# Nanobody variants against a Triticeae stress-response A/B barrel protein

The target was a stress-response A/B barrel domain-containing protein from Triticeae.

Target sequence: MAEFKHLCMAKFKEGVVVEDIIQELTKLAAELDTVKYFGWGKDVLNQEALTQGFTHVFVMTFASAEDLAACMGHEKHTAFAATFMAALDKVVVMDFPLVFVKPAPPLA

Starting nanobody, numbered sequentially rather than by an antibody scheme: QLQLVESGGGLVQAGGSLRLSCTASGSISAAGWFRQGPGKEREFVAYINLRTGGHYYADSVKGRFTISRDNAKNTLYLQMNSLKSEDTAVYYCAALGGDPSNNVVWGKGTRVTVSS

In silico complex, binder last:
């Protein structure tokens, strides 16, 4: 069973309060039934030649390609996307089915 | 390199209408209109996702402004009706470039002045 990922890498404009954006996105993910999991992280590599200036990664997980498409077209997502775009210097977006190759560790 | 050129600004009386245009030199996946009034910070006006057709408006312009596009001309429009003096601003088009571009690109702006 494939999981579908919506991955976003972002470089924010100078002066943006990224924590506020993360809070808004977290609320959006909780409100949208199609979002199975949501997570984010800040880069710790700190090597600009490799990171290309991107600082944050956001990942949404969906049960299917249809659920991913429904989320991207949802009015609440569209409203957030407007605010998000204005805060960015640049962004990379990838939608893909995740292939599991190494199984997850068992739950404790 | 993606470039955006706005046009259609001008002087108009309150209650009047203007239509702004934004022509893109390359592929775009999402776009929006923003404005900066005298002594104010730039603020969001309208947004469109070009892949899905989804759109969103700031509360201050909802019902008066309409964002649309002409795919054949690679051009976005902002139809501004029932203009108010508060709408006086430089209007900027911004867009997210398509693959392989990853930049959010801004136009140079077009001035709209609404006289009472």
């Amino acid at each position: 069973m494939a999981e579908f990922k919506h991955l976003c890498m972002a470089k924010f404009k100078e002066g943006v309060v990224v924590e506020d954006i993360i809070q808004e996105l977290t609320k959006l993910a909780a409100e949208l039934d199609t979002v199975k999991y949501f997570g984010w992280g800040k880069d710790v590599l700190n090597q600009e030649a490799l990171t290309q200036g991107f600082t944050h990664v956001f990942v949404m997980t969906f049960a299917s390609a249809e659920d991913l498409a429904a989320c991207m077209g949802h009015e609440k997502h569209t409203a957030f996307a407007a605010t998000f775009m204005a805060a960015l210097d640049k962004v990379v977006v990838m939608d893909f089915p995740l292939v599991f190759v190494k199984p997850a560790p068992p739950l404790a | 390199q993606l470039q955006l050129v706005e046009s259609g600004g001008g002087l108009v009386q309150a209650g009047g209408s203007l239509r702004l245009s934004c022509t893109a030199s390359g592929s775009i996946s999402a776009a929006g209109w923003f404005r900066q009034g005298p002594g104010k910070e730039r603020e969001f006006v309208a947004y469109i996702n070009l892949r899905t057709g989804g759109h969103y408006y700031a509360d201050s312009v909802k019902g008066r402004f309409t964002i649309s596009r002409d795919n054949a001309k690679n051009t976005l429009y902002l139809q501004m009706n029932s203009l108010k003096s508060e709408d006086t601003a430089v209007y900027y088009c911004a867009a997210l470039g398509g693959d392989p571009s990853n930049n959010v690109v801004w136009g140079k702006g077009t001035r709209v002045t609404v006289s009472s």

All structures and changes in binding described here were computed predictions, and none was checked by experiment.

## S29T+V104I

In the starting nanobody, the first reference, Ser29 had no stable contact with the target. Val104 lay against target Met85 and shared a backbone hydrogen bond with Asp89. The mutant ranked about the same and was not kept. Thr29 stayed clear of the target, while Ile104 held the bond and touched Met85, Leu88 and Asp89. The site apparently had room for an extra carbon.

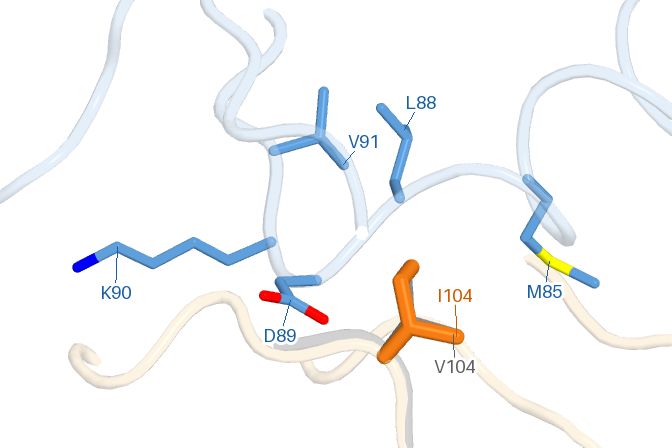
V104I, with the old side chain in gray, the new one in orange and target Met85, Leu88, Asp89, Lys90 and Val91 in blue. Here and below, any dashes link polar atoms that lie close in one sampled model; the text follows the consensus of the predictions, so the two can differ.

## A30L+G54S

Binder Ala30 grazed target Met85, and binder Gly54 grazed Thr78. This pair ranked worse, so the reference stood. The mutant could not be placed reliably on the target, leaving no contacts to interpret. Both swaps added bulk at the edge of the interface, where space may have been short.

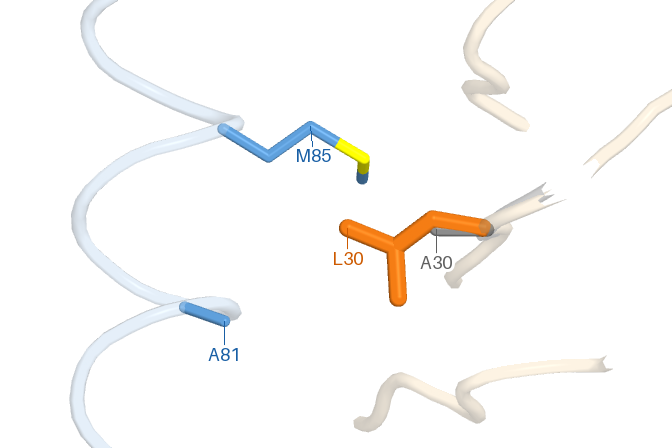
A30L overlaid on the reference pose, near target Ala81 and Met85.

## S29V+N102G

Binder Ser29 made no lasting contact, while Asn102 touched target Val92 and formed a backbone hydrogen bond with Val91. The mutant ranked better and became the reference. Gly102 kept the bond but lost Val92, Val29 found no partner, and binder Trp106 now met target Ala86. Glycine may have eased the backbone pairing with the target strand, although neither swap was tested alone.

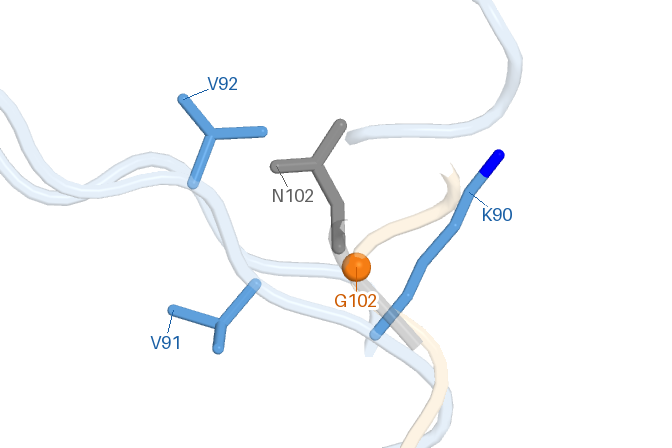
N102G beside target Lys90, Val91 and Val92.

## N103Y+V104W

Binder Asn103 only brushed target Asp89 and Lys90. Val104, still bonded to the Asp89 backbone, now sat against target Met85, Leu88 and Asp89. The two swaps ranked far worse and were dropped. No dependable pose emerged. Tryptophan was plausibly too large for the valine's site, but the tyrosine could also have contributed.

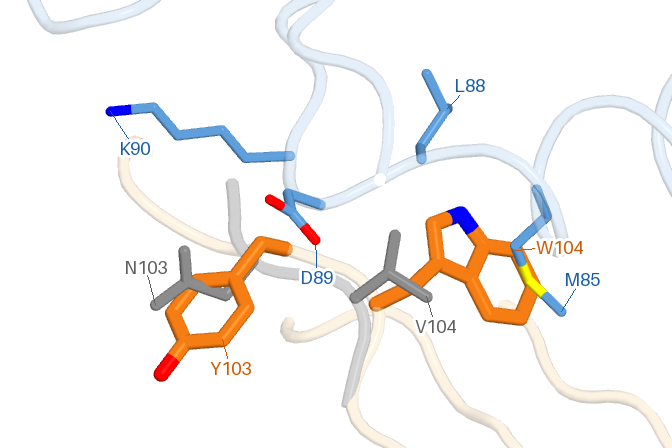
V104W and N103Y overlaid on the reference pose, with target Met85, Leu88, Asp89 and Lys90.

## H55T+V104I

Binder His55 lightly touched target Thr78, and Val104 contacted target Met85, Leu88 and Asp89. The ranking hardly moved, and the reference stayed. Both new residues reproduced the old contacts, including the backbone bond to Asp89. Binder Arg42 no longer sat near the similarly charged target Lys13, with no evident benefit.

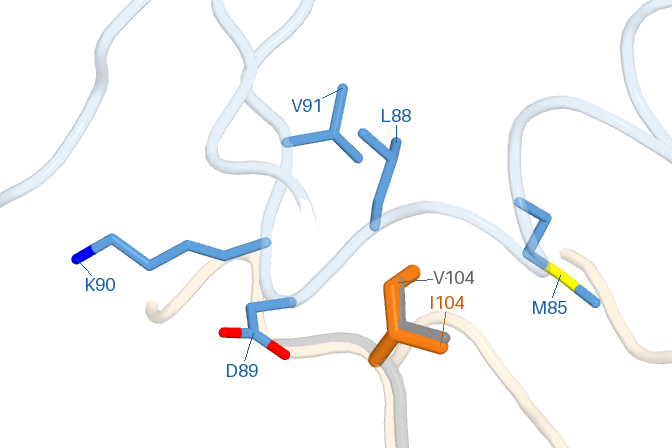
V104I among target Met85, Leu88, Asp89, Lys90 and Val91.

## G97A

Binder Gly97 had no persistent contact with the target. Alanine here ranked better and was carried forward. It made no stable contact either, so the contacts did not explain the gain. Because alanine allows fewer backbone conformations than glycine, it may have steadied the loop that carries binder residues 102 and 104.

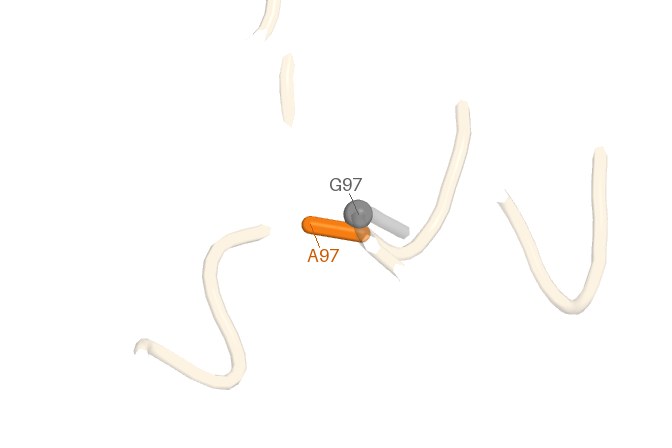
G97A, with no target residue near enough to be drawn.

## V104M

Binder Val104 rested against target Met85, Leu88 and Asp89. With methionine in its place, the design ranked far worse, and valine was retained. Met104 had the same partners and the same backbone bond, so no lost contact accounted for the drop. Valine and the tolerated isoleucine both branch at the beta carbon and favor an extended backbone, which may have suited pairing with the target strand better than flexible methionine did.

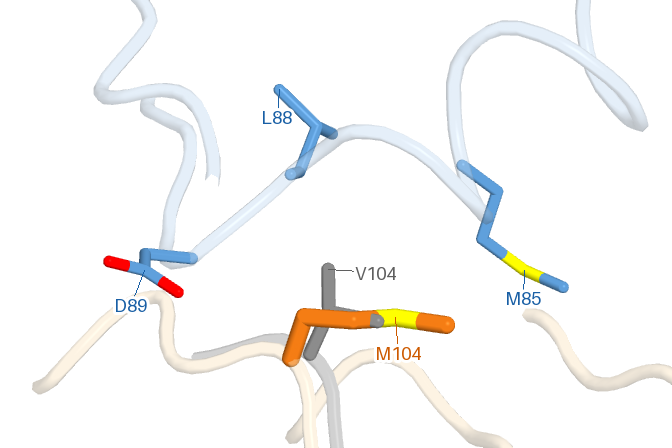
V104M against target Met85, Leu88 and Asp89.

## A30I+A95W

Binder Ala30 and Ala95 each made only glancing contact with target Met85. Enlarging both ranked far worse, and neither swap was kept. The modelled complex was too uncertain to read. Crowding near Met85 would fit both this mutant and the one carrying A30L, though each included a second swap.

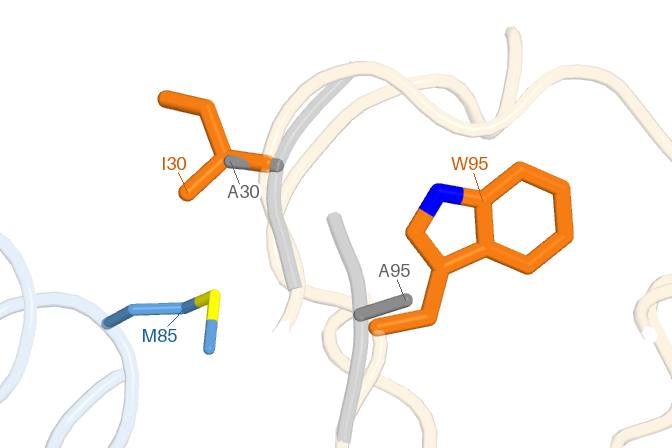
A30I and A95W overlaid on the reference pose, near target Met85.

## Y47F+V104A

Binder Tyr47 covered Thr78, Ala81, Ala82 and Met85 on the target's helical face, while Val104 touched target Met85, Leu88 and Asp89. The mutant ranked far worse and was set aside. Phe47 reached only Thr78 and Met85. Ala104 kept its backbone bond but otherwise met only Leu88. Binder Leu96 picked up Met85, apparently too little to offset thinner packing at both swapped positions.

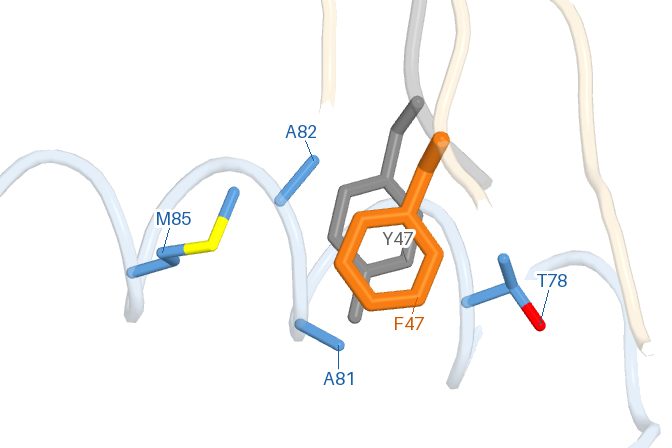
Y47F facing target Thr78, Ala81, Ala82 and Met85.

## L96E

Binder Leu96 leaned on target Val91. Glutamate ranked worse, leaving the reference unchanged. Glu96 touched Met85 as well as Val91, but both are nonpolar and could offer a carboxylate little in return for the water it would shed. The broader contact probably came with the less suitable chemistry.

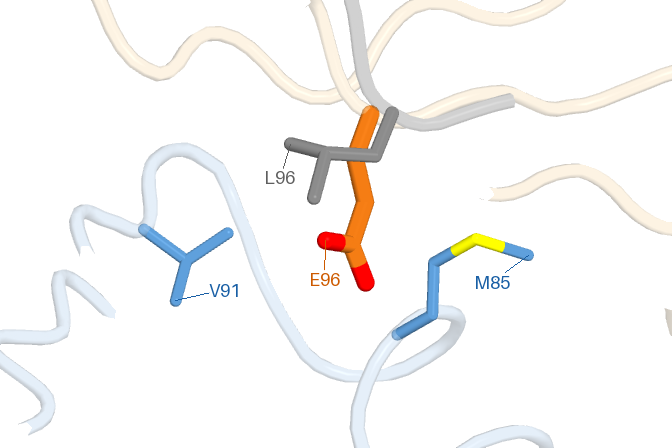
L96E beside target Met85 and Val91.

## S101T

Binder Ser101 just reached target Lys90. The mutant ranked level with the reference and was not adopted. Thr101 made the same faint contact, suggesting that an added methyl group mattered little at this peripheral position.

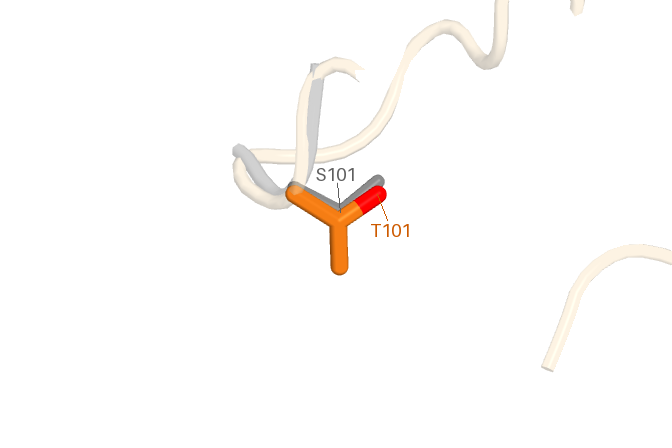
S101T, with no target residue within drawing distance.

## N103E+V104W

Binder Asn103 skimmed target Asp89 and Lys90, and Val104 nestled against target Met85, Leu88 and Asp89. This combination ranked far worse and was discarded. It gave no trustworthy pose. Trp104 had now fared badly alongside two very different residues at 103, which pointed to its bulk as the shared problem without isolating it.

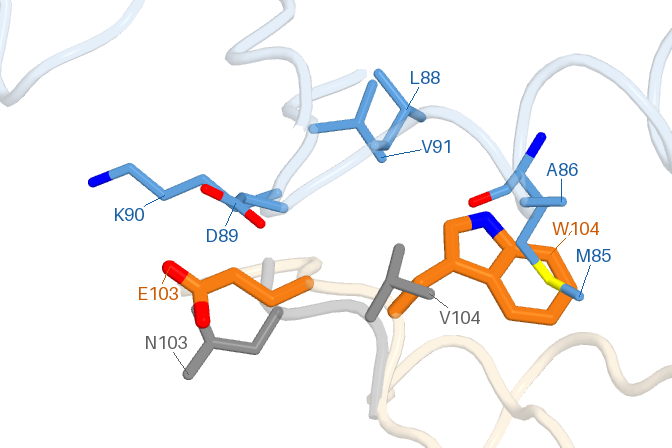
V104W and N103E overlaid on the reference pose, with target Met85, Ala86, Leu88, Asp89, Lys90 and Val91.

## R51G+G54N

Binder Arg51 had no regular partner on the target, and Gly54 lay at the fringe of target Thr78. The reference held, as the mutant ranked far worse. Its placement was unresolved, so contacts offered no explanation. Both mutants that replaced Gly54 had lost ground, perhaps because this loop needed glycine's flexibility there, though removing Arg51 could also have disturbed it.

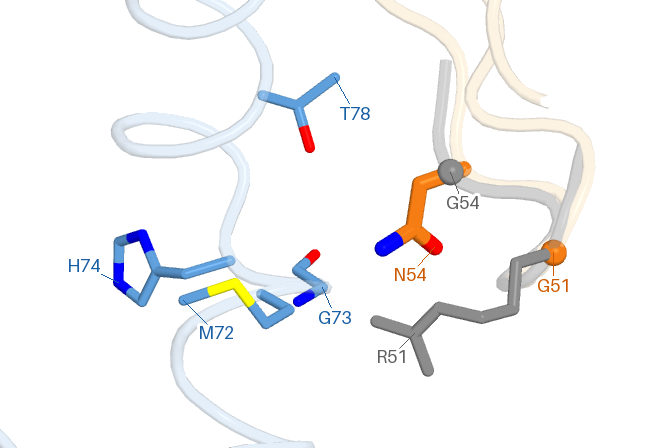
G54N and R51G overlaid on the reference pose, near target Met72, Gly73, His74 and Thr78.

## R51E+L96I

Binder Arg51 lacked a stable contact, whereas Leu96 touched target Val91. Together the swaps ranked worse and were not carried on. Glu51 stayed off the target. Ile96 met Met85 and Val91, but binder Val104 lost its contact with Met85. Moving the branch point at 96 may have unsettled the neighboring packing, although the charge reversal could not be excluded as a cause.

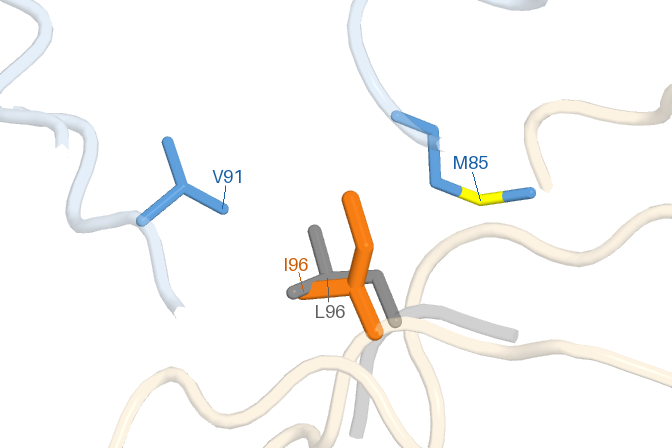
L96I next to target Met85 and Val91.

## Y56A+A94Y

In the reference, binder Tyr56 lay against target Glu75 and Ala79, and Ala94 scarcely reached target Met85. This mutant ranked far better and took over as the reference.

Tyr94 formed a hydrogen bond to the backbone of target Ala82 and settled against Met85 and Ala86, while Ala56 touched target Thr78 and Ala79. Binder Ala30 and Leu96 gained contact with Met85 as binder Phe34 lost it, and binder Phe44 reached target Thr83. The tyrosine probably filled a gap, with its ring covering nonpolar surface and its hydroxyl anchored to the helix. The smaller residue at 56 may also have let that helix sit closer.

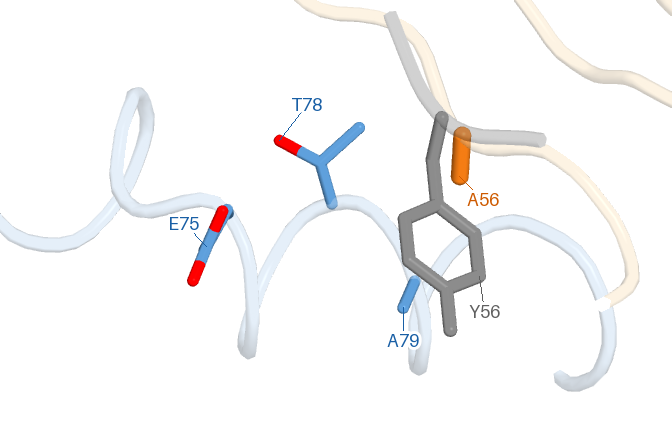
Y56A beside target Glu75, Thr78 and Ala79.

## Y47L+Y94N

Binder Tyr47 spanned target Thr78, Ala81, Ala82 and Met85, and Tyr94 bonded to target Ala82 while covering Met85 and Ala86. Replacing both rings ranked far worse, so both stayed. Leu47 retained only Ala82 and Met85, and Asn94 lost the bond and merely grazed Met85 and Ala86. The contacts recently gained by binder Ala30, Phe44 and Leu96 also vanished. The shorter side chains seemed unable to cover the helical face.

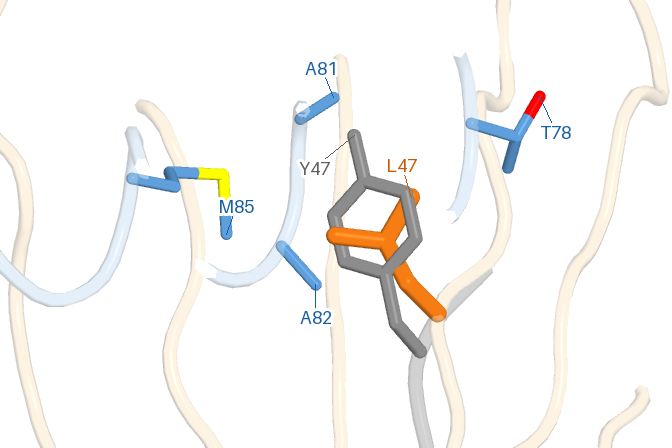
Y47L facing target Thr78, Ala81, Ala82 and Met85.

## Y47W+N103Q

Binder Tyr47 contacted target Thr78, Ala81, Ala82 and Met85, while Asn103 sat at the margin of target Asp89 and Lys90. The result ranked worse and was not kept. Both new residues had the same partners as before, leaving the drop unexplained by contacts. The larger ring of tryptophan may have fitted less comfortably, but Gln103 could have played a part.

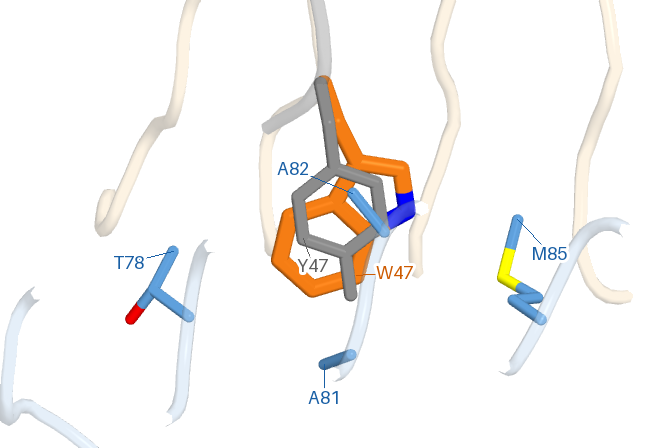
Y47W against target Thr78, Ala81, Ala82 and Met85.

## L96I

Binder Leu96 now bridged target Met85 and Val91. On its own, isoleucine ranked far worse, and leucine remained. Ile96 touched only Met85, and binder Ala30 and Tyr47 both lost their contact with that methionine. Since the two side chains are nonpolar isomers, shape was the likely cause, consistent with the disturbed packing in R51E+L96I.

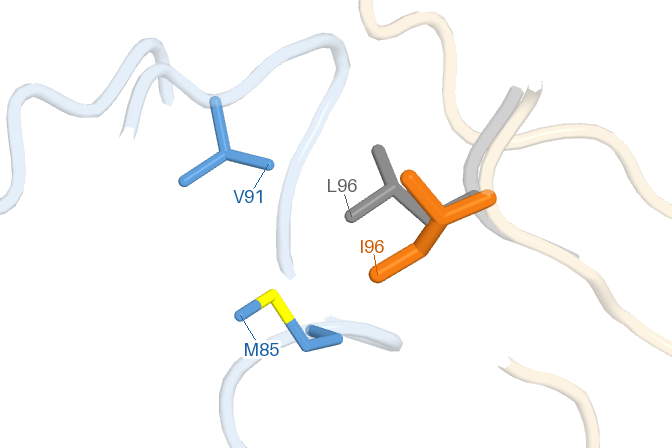
L96I with target Met85 and Val91.

## H55T+Y94A

Binder His55 brushed target Thr78, and Tyr94 engaged target Ala82, Met85 and Ala86. The mutant ranked worse, and the reference was retained. Thr55 behaved like the histidine, but Ala94 lost the hydrogen bond and hardly reached Met85. Binder Phe34 returned to Met85 as Ala30 and Leu96 left it, and binder Phe44 lost target Thr83. H55T had earlier been part of a neutral mutant, so losing Tyr94 was the more probable cause.

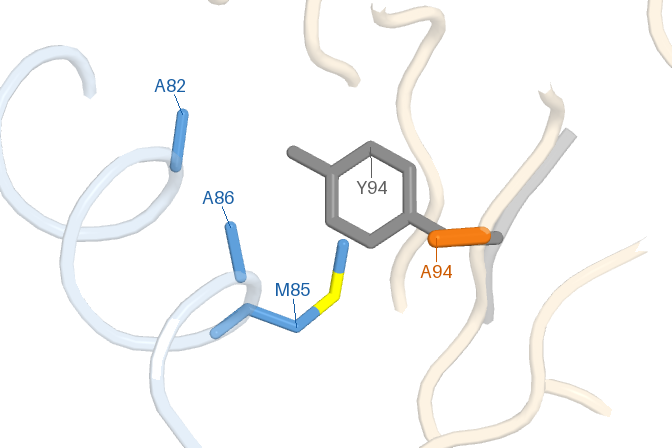
Y94A near target Ala82, Met85 and Ala86.

## The best design: S29V+Y56A+A94Y+G97A+N102G

The best design was the reference established by Y56A+A94Y, which also carried S29V+N102G and G97A. It ranked far better than the start, and its interface was predicted with confidence.

Final sequence: QLQLVESGGGLVQAGGSLRLSCTASGSIVAAGWFRQGPGKEREFVAYINLRTGGHAYADSVKGRFTISRDNAKNTLYLQMNSLKSEDTAVYYCYALAGDPSGNVVWGKGTRVTVSS

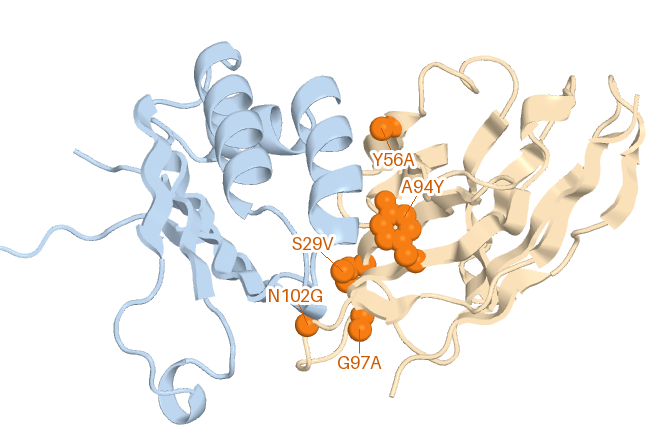
The whole final complex, with the target in pale blue, the binder in pale orange and side chains that differ from the start as orange spheres.

## What the predictions favored

The predictions favored a binder that covered the largely nonpolar helical surface around target Met85 and paired its backbone with the adjacent strand. On the helical side, this meant tyrosine at binder 47, spanning target Thr78 to Met85, and tyrosine at 94, bonded to the backbone of target Ala82. Binder Phe34, Phe44 and Trp106 added aromatic contacts, with small alanines at 30 and 56.

Along the strand, binder Gly102 and Val104 made backbone hydrogen bonds to target Val91 and Asp89, respectively. Position 104 suited a beta-branched nonpolar residue, either valine or isoleucine. Position 96 preferred leucine, which linked target Met85 to Val91, and alanine outranked glycine at 97 without any stable target contact.

The clearest swaps to avoid, each tested alone, were methionine at 104 and glutamate or isoleucine at 96. Paired swaps also argued, less directly, against tryptophan or alanine at 104, extra bulk at 30 or 95, and replacing Tyr47, Gly54 or Tyr94.